# Reshaping an antibody's grip on a GIY-YIG nuclease

The target is a GIY-YIG nuclease family protein from Cytophagales, possibly a single domain of it, and the binder is an antibody Fv. All structures here are computed, and so is every change in binding, with no measurement to confirm them.

Target sequence: MPCRVGITTDPAKRKSYWESQVIGLKNWKILASYNAKSKALEHEKRYAERYGCKLSLGGVDGKGSWSVYRFEYLRTKPEKKPKS

Starting design: VH: QVQLVQSGAEVKKPGSSVKVSCKASGGLSEDSIISWVRQAPGQGLEWMGWIMLFLGLTNYAQKFQGRVIITADESSNTAYMELNSLKSEDTAVYYCAKLEYRIDPSTNYAVPTPFDIWGQGTMVTVSS VL: DIVLTQTPLSLPVSLGDQASISCRSSQSLVNSSGNTTLHWYLQKPGQSPKLLIYKASNRASGVPDRFSGSGSGTDFTLKISRVEAEDLGVYFCSQNLFLPLFTFGAGTKLELK

In silico complex, binder last:
Amino acid sequence: MPCRVGITTDPAKRKSYWESQVIGLKNWKILASYNAKSKALEHEKRYAERYGCKLSLGGVDGKGSWSVYRFEYLRTKPEKKPKS
Amino acid sequence: QVQLVQSGAEVKKPGSSVKVSCKASGGLSEDSIISWVRQAPGQGLEWMGWIMLFLGLTNYAQKFQGRVIITADESSNTAYMELNSLKSEDTAVYYCAKLEYRIDPSTNYAVPTPFDIWGQGTMVTVSS
Amino acid sequence: DIVLTQTPLSLPVSLGDQASISCRSSQSLVNSSGNTTLHWYLQKPGQSPKLLIYKASNRASGVPDRFSGSGSGTDFTLKISRVEAEDLGVYFCSQNLFLPLFTFGAGTKLELK
């Protein structure tokens, strides 16, 4: 089952985003929270390498804590054109 | 059900190094962190650093940066703490302790747990 | 760095007394989810520390209800309504607001007069 890992300063908003982008989202977890983005990015990378999860797009800069999240899903919904 | 069992007491000379082991029995989860905390005689608790055993991800307190090395052997569920360039003020009991991230059922938000499982401690004595 | 200041450092009591221990943080310990990340440990003589109170006010499993924690933000209190002999030892507050940093207060020794 595919999985994805990412970082966010707003886990609830980010979960809602992924619920709109994938089918069958489950096992959503916050793996850790950090006061520095660089620490969250390091954790995200090691987790992706260890468990073969897909990385999310880089997070938007923000203040406060950086949460590292992961989830599983059945498949991605048909592609939207969210950028450029 | 997790127990942390540490290696035995050590007597060391100044300038040498010590390596203390911490074996987790009863299993660890991917969310688990093994932390090292020391306590000099009659003194308080001092956090040294931690490792996420499964990821090998480490972080050190600034005071110990450059002197402490925390490693892990996932196949044996064992973490190690090595402290180099020992001085007499490093005489202390060295503890390993476990924490993890858990979903808080009241908020559904993951939070770190406190240190809920502690090893028995390892006395390290540094004297000439 | 987050500094935890405990007062008093030594608290002499008689058995049956009420005891009150203070921990003050240099910054708010409320995380982004609204949880308070201040915890209390008891270290009995010759033993490892043991978790007593988590998230300021929640008793750990097996902790008697004579222990209560209170406070929010930066000011926290641990109370023991009737001190028993098994309660003697050193009490530490601890914070883990953000990884990777953890800090402890200096400790309060609860001891017989």

Residues are numbered sequentially along each chain, not by an antibody numbering scheme. In the starting model, heavy-chain CDR-H2 lies against a target helix, with Met52, Leu55 and Leu57 covering the target's Glu42, His43, Arg46 and Arg50. CDR-H3 and light-chain CDR-L3 meet the target strand running from Lys29 to Tyr34. Heavy-chain Glu30 and Asp31 form salt bridges with target Lys29, and framework Glu74 forms one with target Arg50.

Each design is compared with its parent, the best design up to that point.

1. Heavy-chain Y109F removes the hydroxyl from a CDR-H3 tyrosine that rests against target Pro11. The predicted effect is neutral, and the starting design remains the parent. Phe109 keeps the proline contact, which suggests that the ring is what matters in this pose.

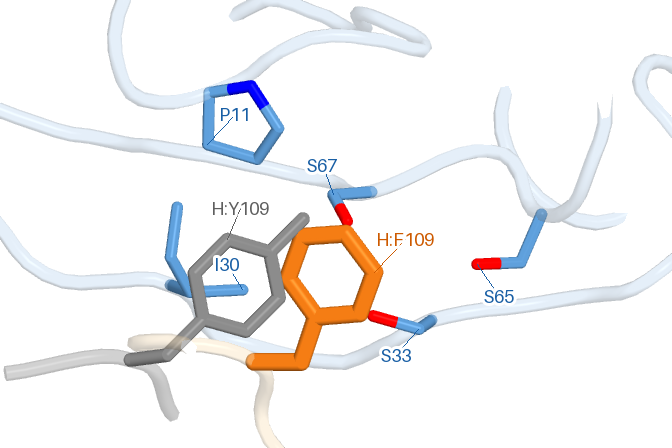
Heavy-chain Y109F, with the old side chain in gray, the new one in orange, and target residues including Pro11, Ile30 and Ser65 in blue. Throughout, dashed lines are the polar contacts of just the one model drawn; the text counts only contacts that most of the models share.

2. Light-chain L99F enlarges a CDR-L3 leucine that leans on target Tyr34 and shares a backbone hydrogen bond with target Ser33. The design ranks about the same and is set aside. Phe99 only grazes target Ser33, Tyr34 and Asn35, so the extra bulk seems to buy no useful packing.

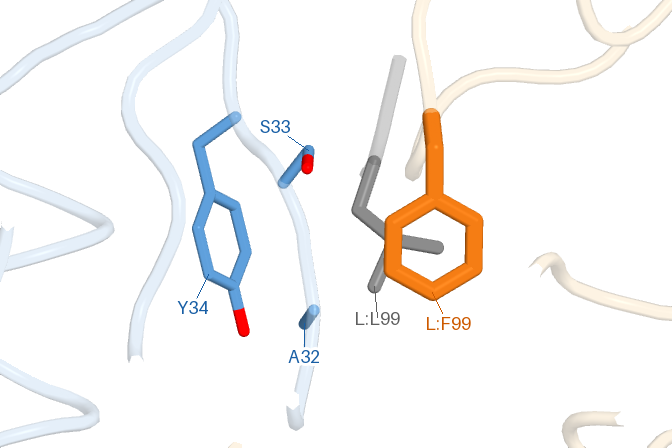
Light-chain L99F beside target Ala32, Ser33 and Tyr34.

3. Light-chain L101D puts an acid in place of a CDR-L3 leucine that has no lasting contact with the target. The modelled interaction gets stronger, and this design becomes the parent. Asp101 does not engage the target either, but CDR-H3 settles differently: heavy-chain Asn108 and Ala110 form backbone hydrogen bonds with target Ile30, and Tyr109 packs against it. A few other packing contacts fade, including heavy-chain Leu55 with target His43. The benefit is probably indirect, perhaps through the way neighboring loops sit together.

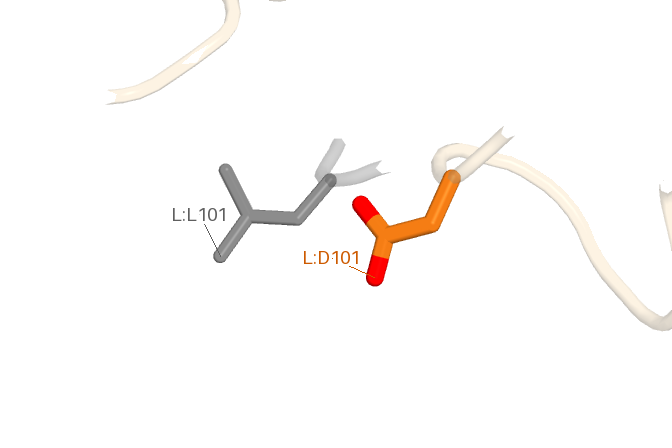
Light-chain L101D, with no target residue near enough to show.

4. Heavy-chain L57F places a ring in CDR-H2, where leucine lies across target Glu42, His43 and Arg46. The predicted binding holds level, so the parent stays. Phe57 keeps those contacts and also reaches target Tyr34, while CDR-H3 loses some of its hold on target Lys29 and Ile30. There appears to be room for a larger hydrophobic group, but no net reward.

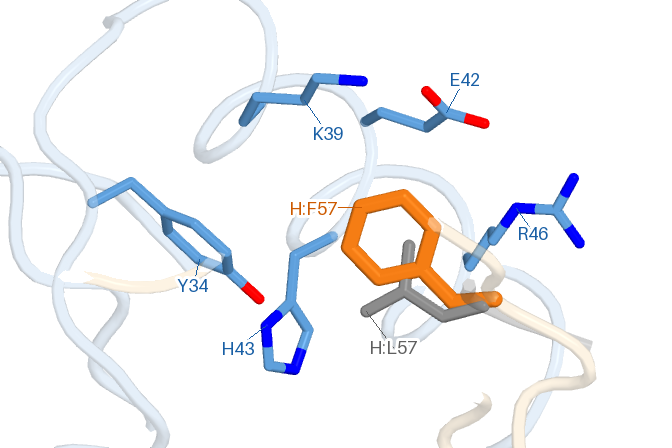
Heavy-chain L57F among target Tyr34, Lys39, Glu42, His43 and Arg46.

5. Heavy-chain L57P swaps the same leucine, on target Glu42, His43 and Arg46, for proline. The result is a large predicted loss, and the design is dropped. The model no longer places the antibody reliably. Proline lacks the reach of leucine or phenylalanine and restricts the backbone, so it may both uncover the helix and distort CDR-H2.

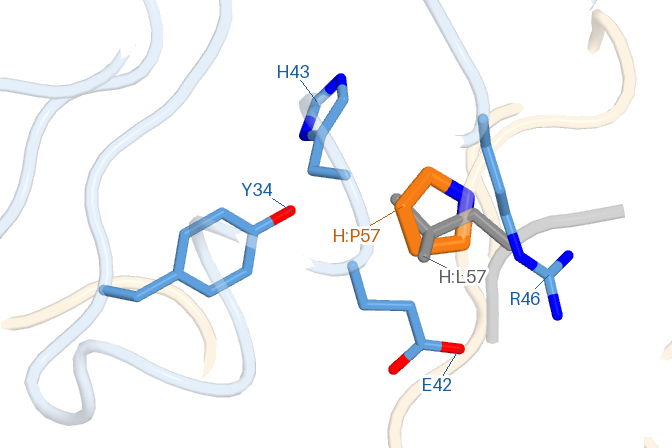
Heavy-chain L57P with target Tyr34, Glu42, His43 and Arg46.

6. Heavy-chain T58Y installs a large aromatic where a CDR-H2 threonine just brushes target Lys39. This design ranks worse and is not kept. Tyr58 finds no stable partner on the target, and the pose shifts. Heavy-chain Trp50 picks up target Tyr34, but CDR-H3 gives up contacts with target Lys29 and Ile30. The ring may disturb how the loops sit without adding anything of its own.

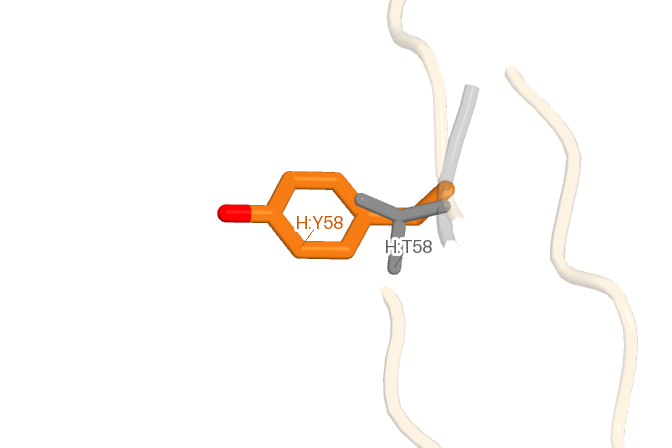
Heavy-chain T58Y, too far from the target for any of its residues to appear.

7. Heavy-chain N59E brings a negative charge to a CDR-H2 position where asparagine sits against target Lys39. The predicted effect is negative, leaving the parent in place. Glu59 does form a salt bridge with that lysine, while the CDR-H3 backbone bonds to target Ile30 disappear. One possible reading is that a surface ion pair does not repay the cost of pulling its charges out of water.

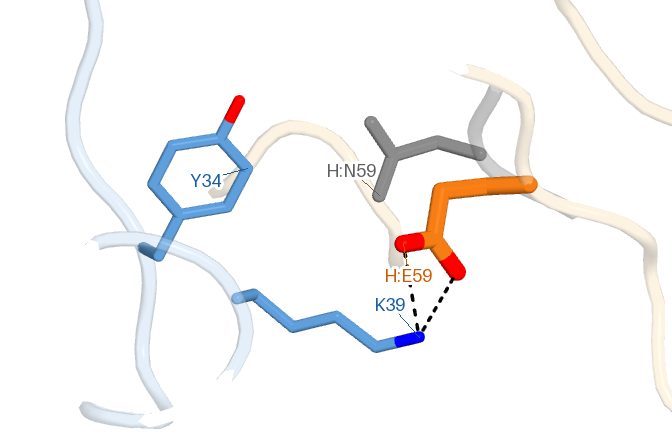
Heavy-chain N59E next to target Tyr34 and Lys39.

8. Heavy-chain I103Y + Y109F + A110I reworks CDR-H3. In the parent, Ile103 touches target Lys29, Tyr109 touches target Ile30, and Ala110 bonds to the backbone of target Ile30 while contacting Leu31. The combination is predicted to destabilize the complex and is discarded. Tyr103 makes no persistent contact, Phe109 lies on target Pro11, and Ile110 packs against target Ile30 without the backbone bond. Bulkier residues may keep the loop from lying close to the strand, though no single substitution can be blamed.

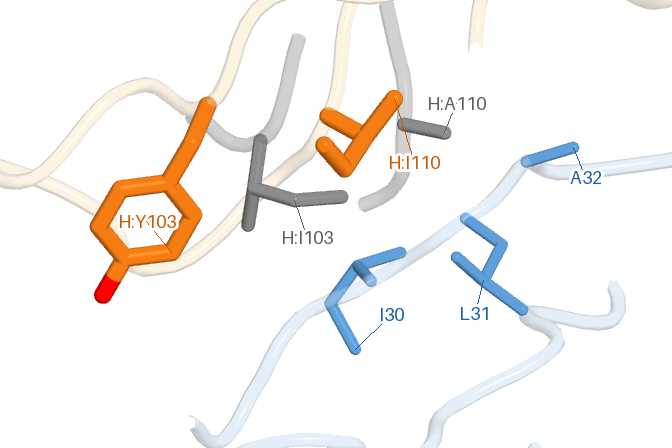
Heavy-chain A110I and I103Y near target Ile30, Leu31 and Ala32, with the old binder laid onto the new pose.

9. Heavy-chain L55R gives a positive charge to a CDR-H2 position where leucine presses against target Arg50. The modelled interaction gets much weaker, and the parent is unchanged. No dependable pose emerges. Leucine can lie along the hydrocarbon part of an arginine side chain, whereas another arginine would probably be repelled by target Arg46 and Arg50.

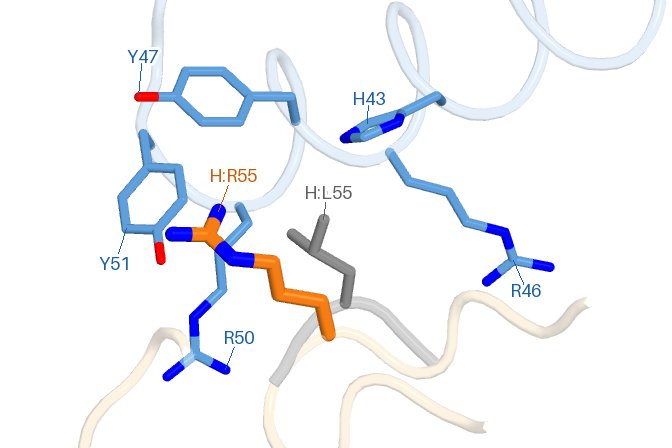
Heavy-chain L55R laid onto the parent's pose, with target His43, Arg46, Tyr47, Arg50 and Tyr51.

10. Heavy-chain T58I replaces the threonine that skims target Lys39 with a hydrophobic residue of similar branching. There is no clear predicted gain or loss, and it is not adopted. Ile58 stays off the target. Elsewhere, light-chain Phe98 gains contact with target Asn35 and Ser65, while heavy-chain Leu57 loses target Arg46. The threonine hydroxyl looks dispensable.

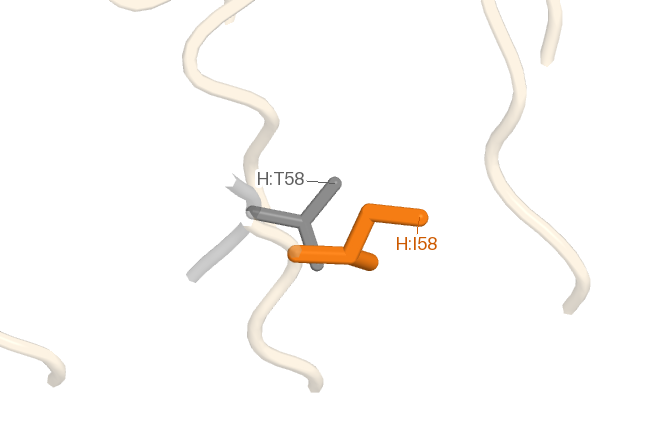
Heavy-chain T58I, with no target residue in drawing range.

11. Heavy-chain T58S trims a methyl group from that threonine at the fringe of target Lys39. The ranking is essentially unchanged, so threonine stays. Ser58 has no steady contact either. Taken together, the variants suggest that this position contributes little directly and accepts small or medium side chains more readily than tyrosine.

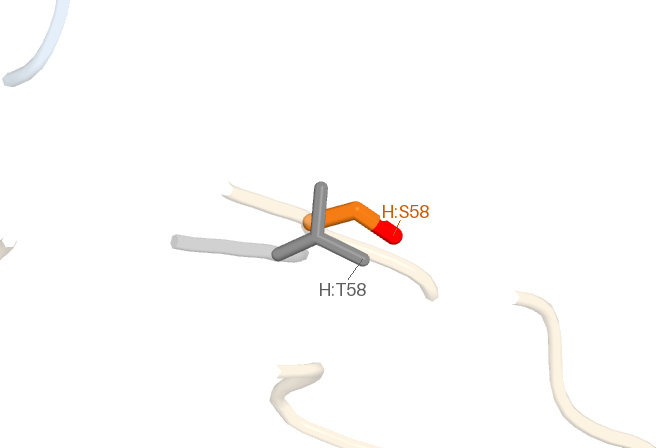
Heavy-chain T58S, again without nearby target residues.

12. Heavy-chain F54E + L57T + A110M alters two loops. Phe54 hydrogen-bonds through its backbone to target Arg50, Leu57 covers target Glu42, His43 and Arg46, and Ala110 meets target Ile30 and Leu31. The design ranks far worse and is abandoned. Its placement on the target is too uncertain to read contacts from. Making CDR-H2 more polar or crowding the strand with methionine could each be responsible.

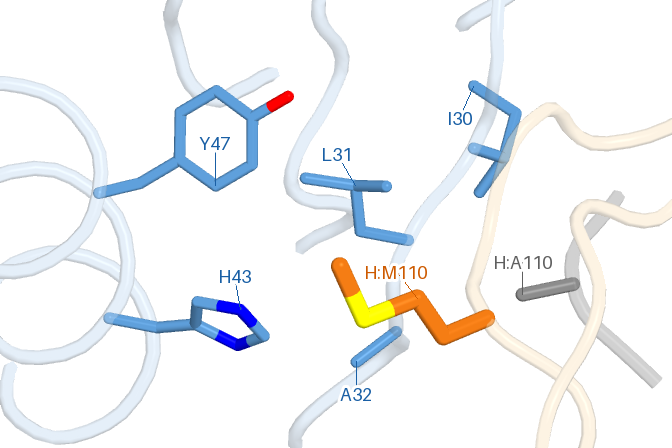
Heavy-chain A110M laid onto the parent's pose, with target Ile30, Leu31, Ala32, His43 and Tyr47.

13. Heavy-chain L55F + I103L + light-chain P100R changes residues that contact target Arg50, Lys29 and Tyr34, respectively. The predicted effect is strongly negative, and none is carried forward from this design. The model finds no trustworthy arrangement for the complex. Phenylalanine might crowd the helix, or replacing proline with arginine might loosen CDR-L3 and bring positive charge near target Lys39, but these causes cannot be separated.

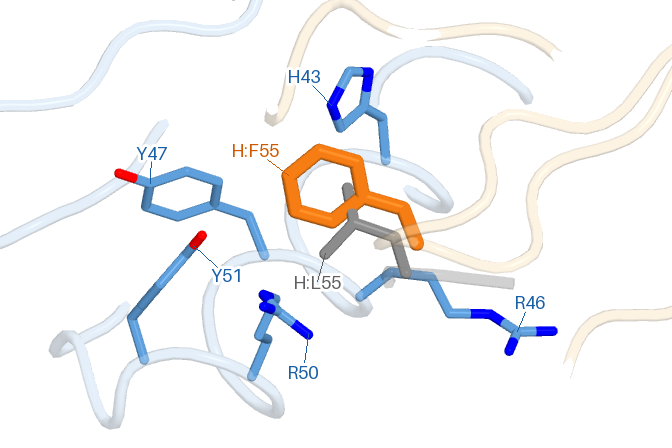
Heavy-chain L55F against target His43, Arg46, Tyr47, Arg50 and Tyr51.

14. Light-chain F98L shrinks a CDR-L3 phenylalanine that has no sustained target contact in the parent. It is predicted to stabilize the complex, and this design becomes the parent. Leu98 nestles against target Ser33, Tyr34, Asn35 and Ser65, where a smaller, more flexible side chain plausibly fits better than a flat ring. Heavy-chain Trp50 and Leu55 regain target Tyr34 and His43, and the Gly56 backbone bonds to target Arg46. The CDR-H3 backbone bonds to target Ile30 are lost, so they are apparently not essential.

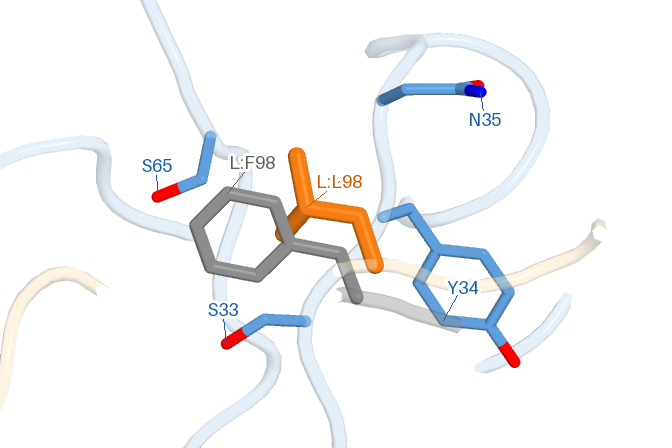
Light-chain F98L with target Ser33, Tyr34, Asn35 and Ser65, the old binder laid onto the new pose.

15. Heavy-chain Y101L + I103L + V111I puts aliphatic replacements into CDR-H3. Tyr101 lies on target Leu31 and Ala32, Ile103 touches target Lys29, and Val111 has no regular contact. The outcome is a predicted gain, and the set is kept. Leu101 sits on target Ala32, Leu103 meets target Ile30, and Ile111 remains off the target. Heavy-chain Asn108 now reaches target Pro11, while Tyr109 packs against target Ser33 and hydrogen-bonds to the backbone of Ser65. The loop seems to fit the strand better, though the credit belongs to the group. I103L was also in design 13, so it is at least tolerable in other company.

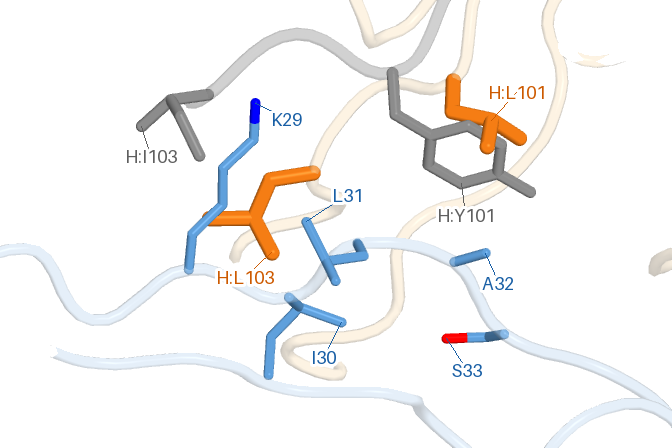
Heavy-chain Y101L and I103L along the target strand from Lys29 to Ser33.

Design 15 is the best overall, ranking far better than the start, with a confidently predicted interface. It carries light-chain L101D + F98L and heavy-chain Y101L + I103L + V111I.

Final design: VH: QVQLVQSGAEVKKPGSSVKVSCKASGGLSEDSIISWVRQAPGQGLEWMGWIMLFLGLTNYAQKFQGRVIITADESSNTAYMELNSLKSEDTAVYYCAKLELRLDPSTNYAIPTPFDIWGQGTMVTVSS VL: DIVLTQTPLSLPVSLGDQASISCRSSQSLVNSSGNTTLHWYLQKPGQSPKLLIYKASNRASGVPDRFSGSGSGTDFTLKISRVEAEDLGVYFCSQNLLLPDFTFGAGTKLELK

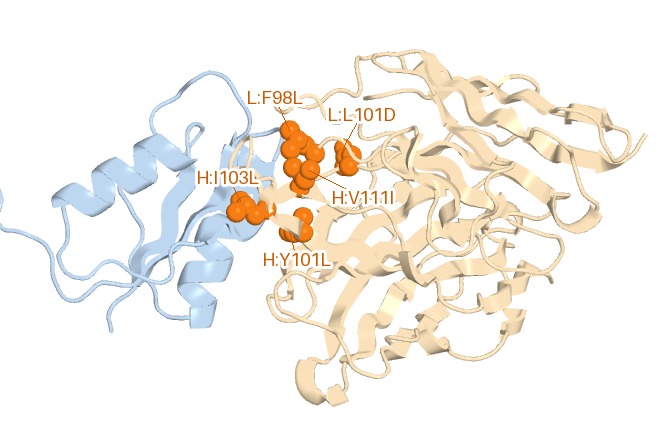
The final complex, with the target in pale blue, the binder in pale orange, and side chains that differ from the start as orange spheres.

On the target's helix, the predictions favor hydrophobic cover from heavy-chain Met52, Leu55 and Leu57, with phenylalanine also accepted at 57. Backbone hydrogen bonds from heavy-chain Phe54 and Gly56 meet target Arg50 and Arg46. Around them, heavy-chain Asp31 and Glu74 pair with target Lys29 and Arg50, and neutral Asn59 hydrogen-bonds to target Lys39.

Along the strand, they favor modest aliphatic side chains: leucine at light-chain 98 and, as part of a set, at heavy-chain 101 and 103. Small heavy-chain Ala110 lies close enough to bond with the backbone of target Ser33, while Tyr109 spans target Pro11 and Ser65. Heavy-chain Trp50 and light-chain Leu99 and Pro100 surround target Tyr34. Aspartate is preferred over leucine at light-chain 101, even without direct contact.

The predictions argue against arginine at heavy-chain 55, proline at 57, tyrosine at 58 and glutamate at 59. More tentatively, since the evidence comes from combinations, they discourage enlarging heavy-chain Ala110 or making the CDR-H2 patch polar.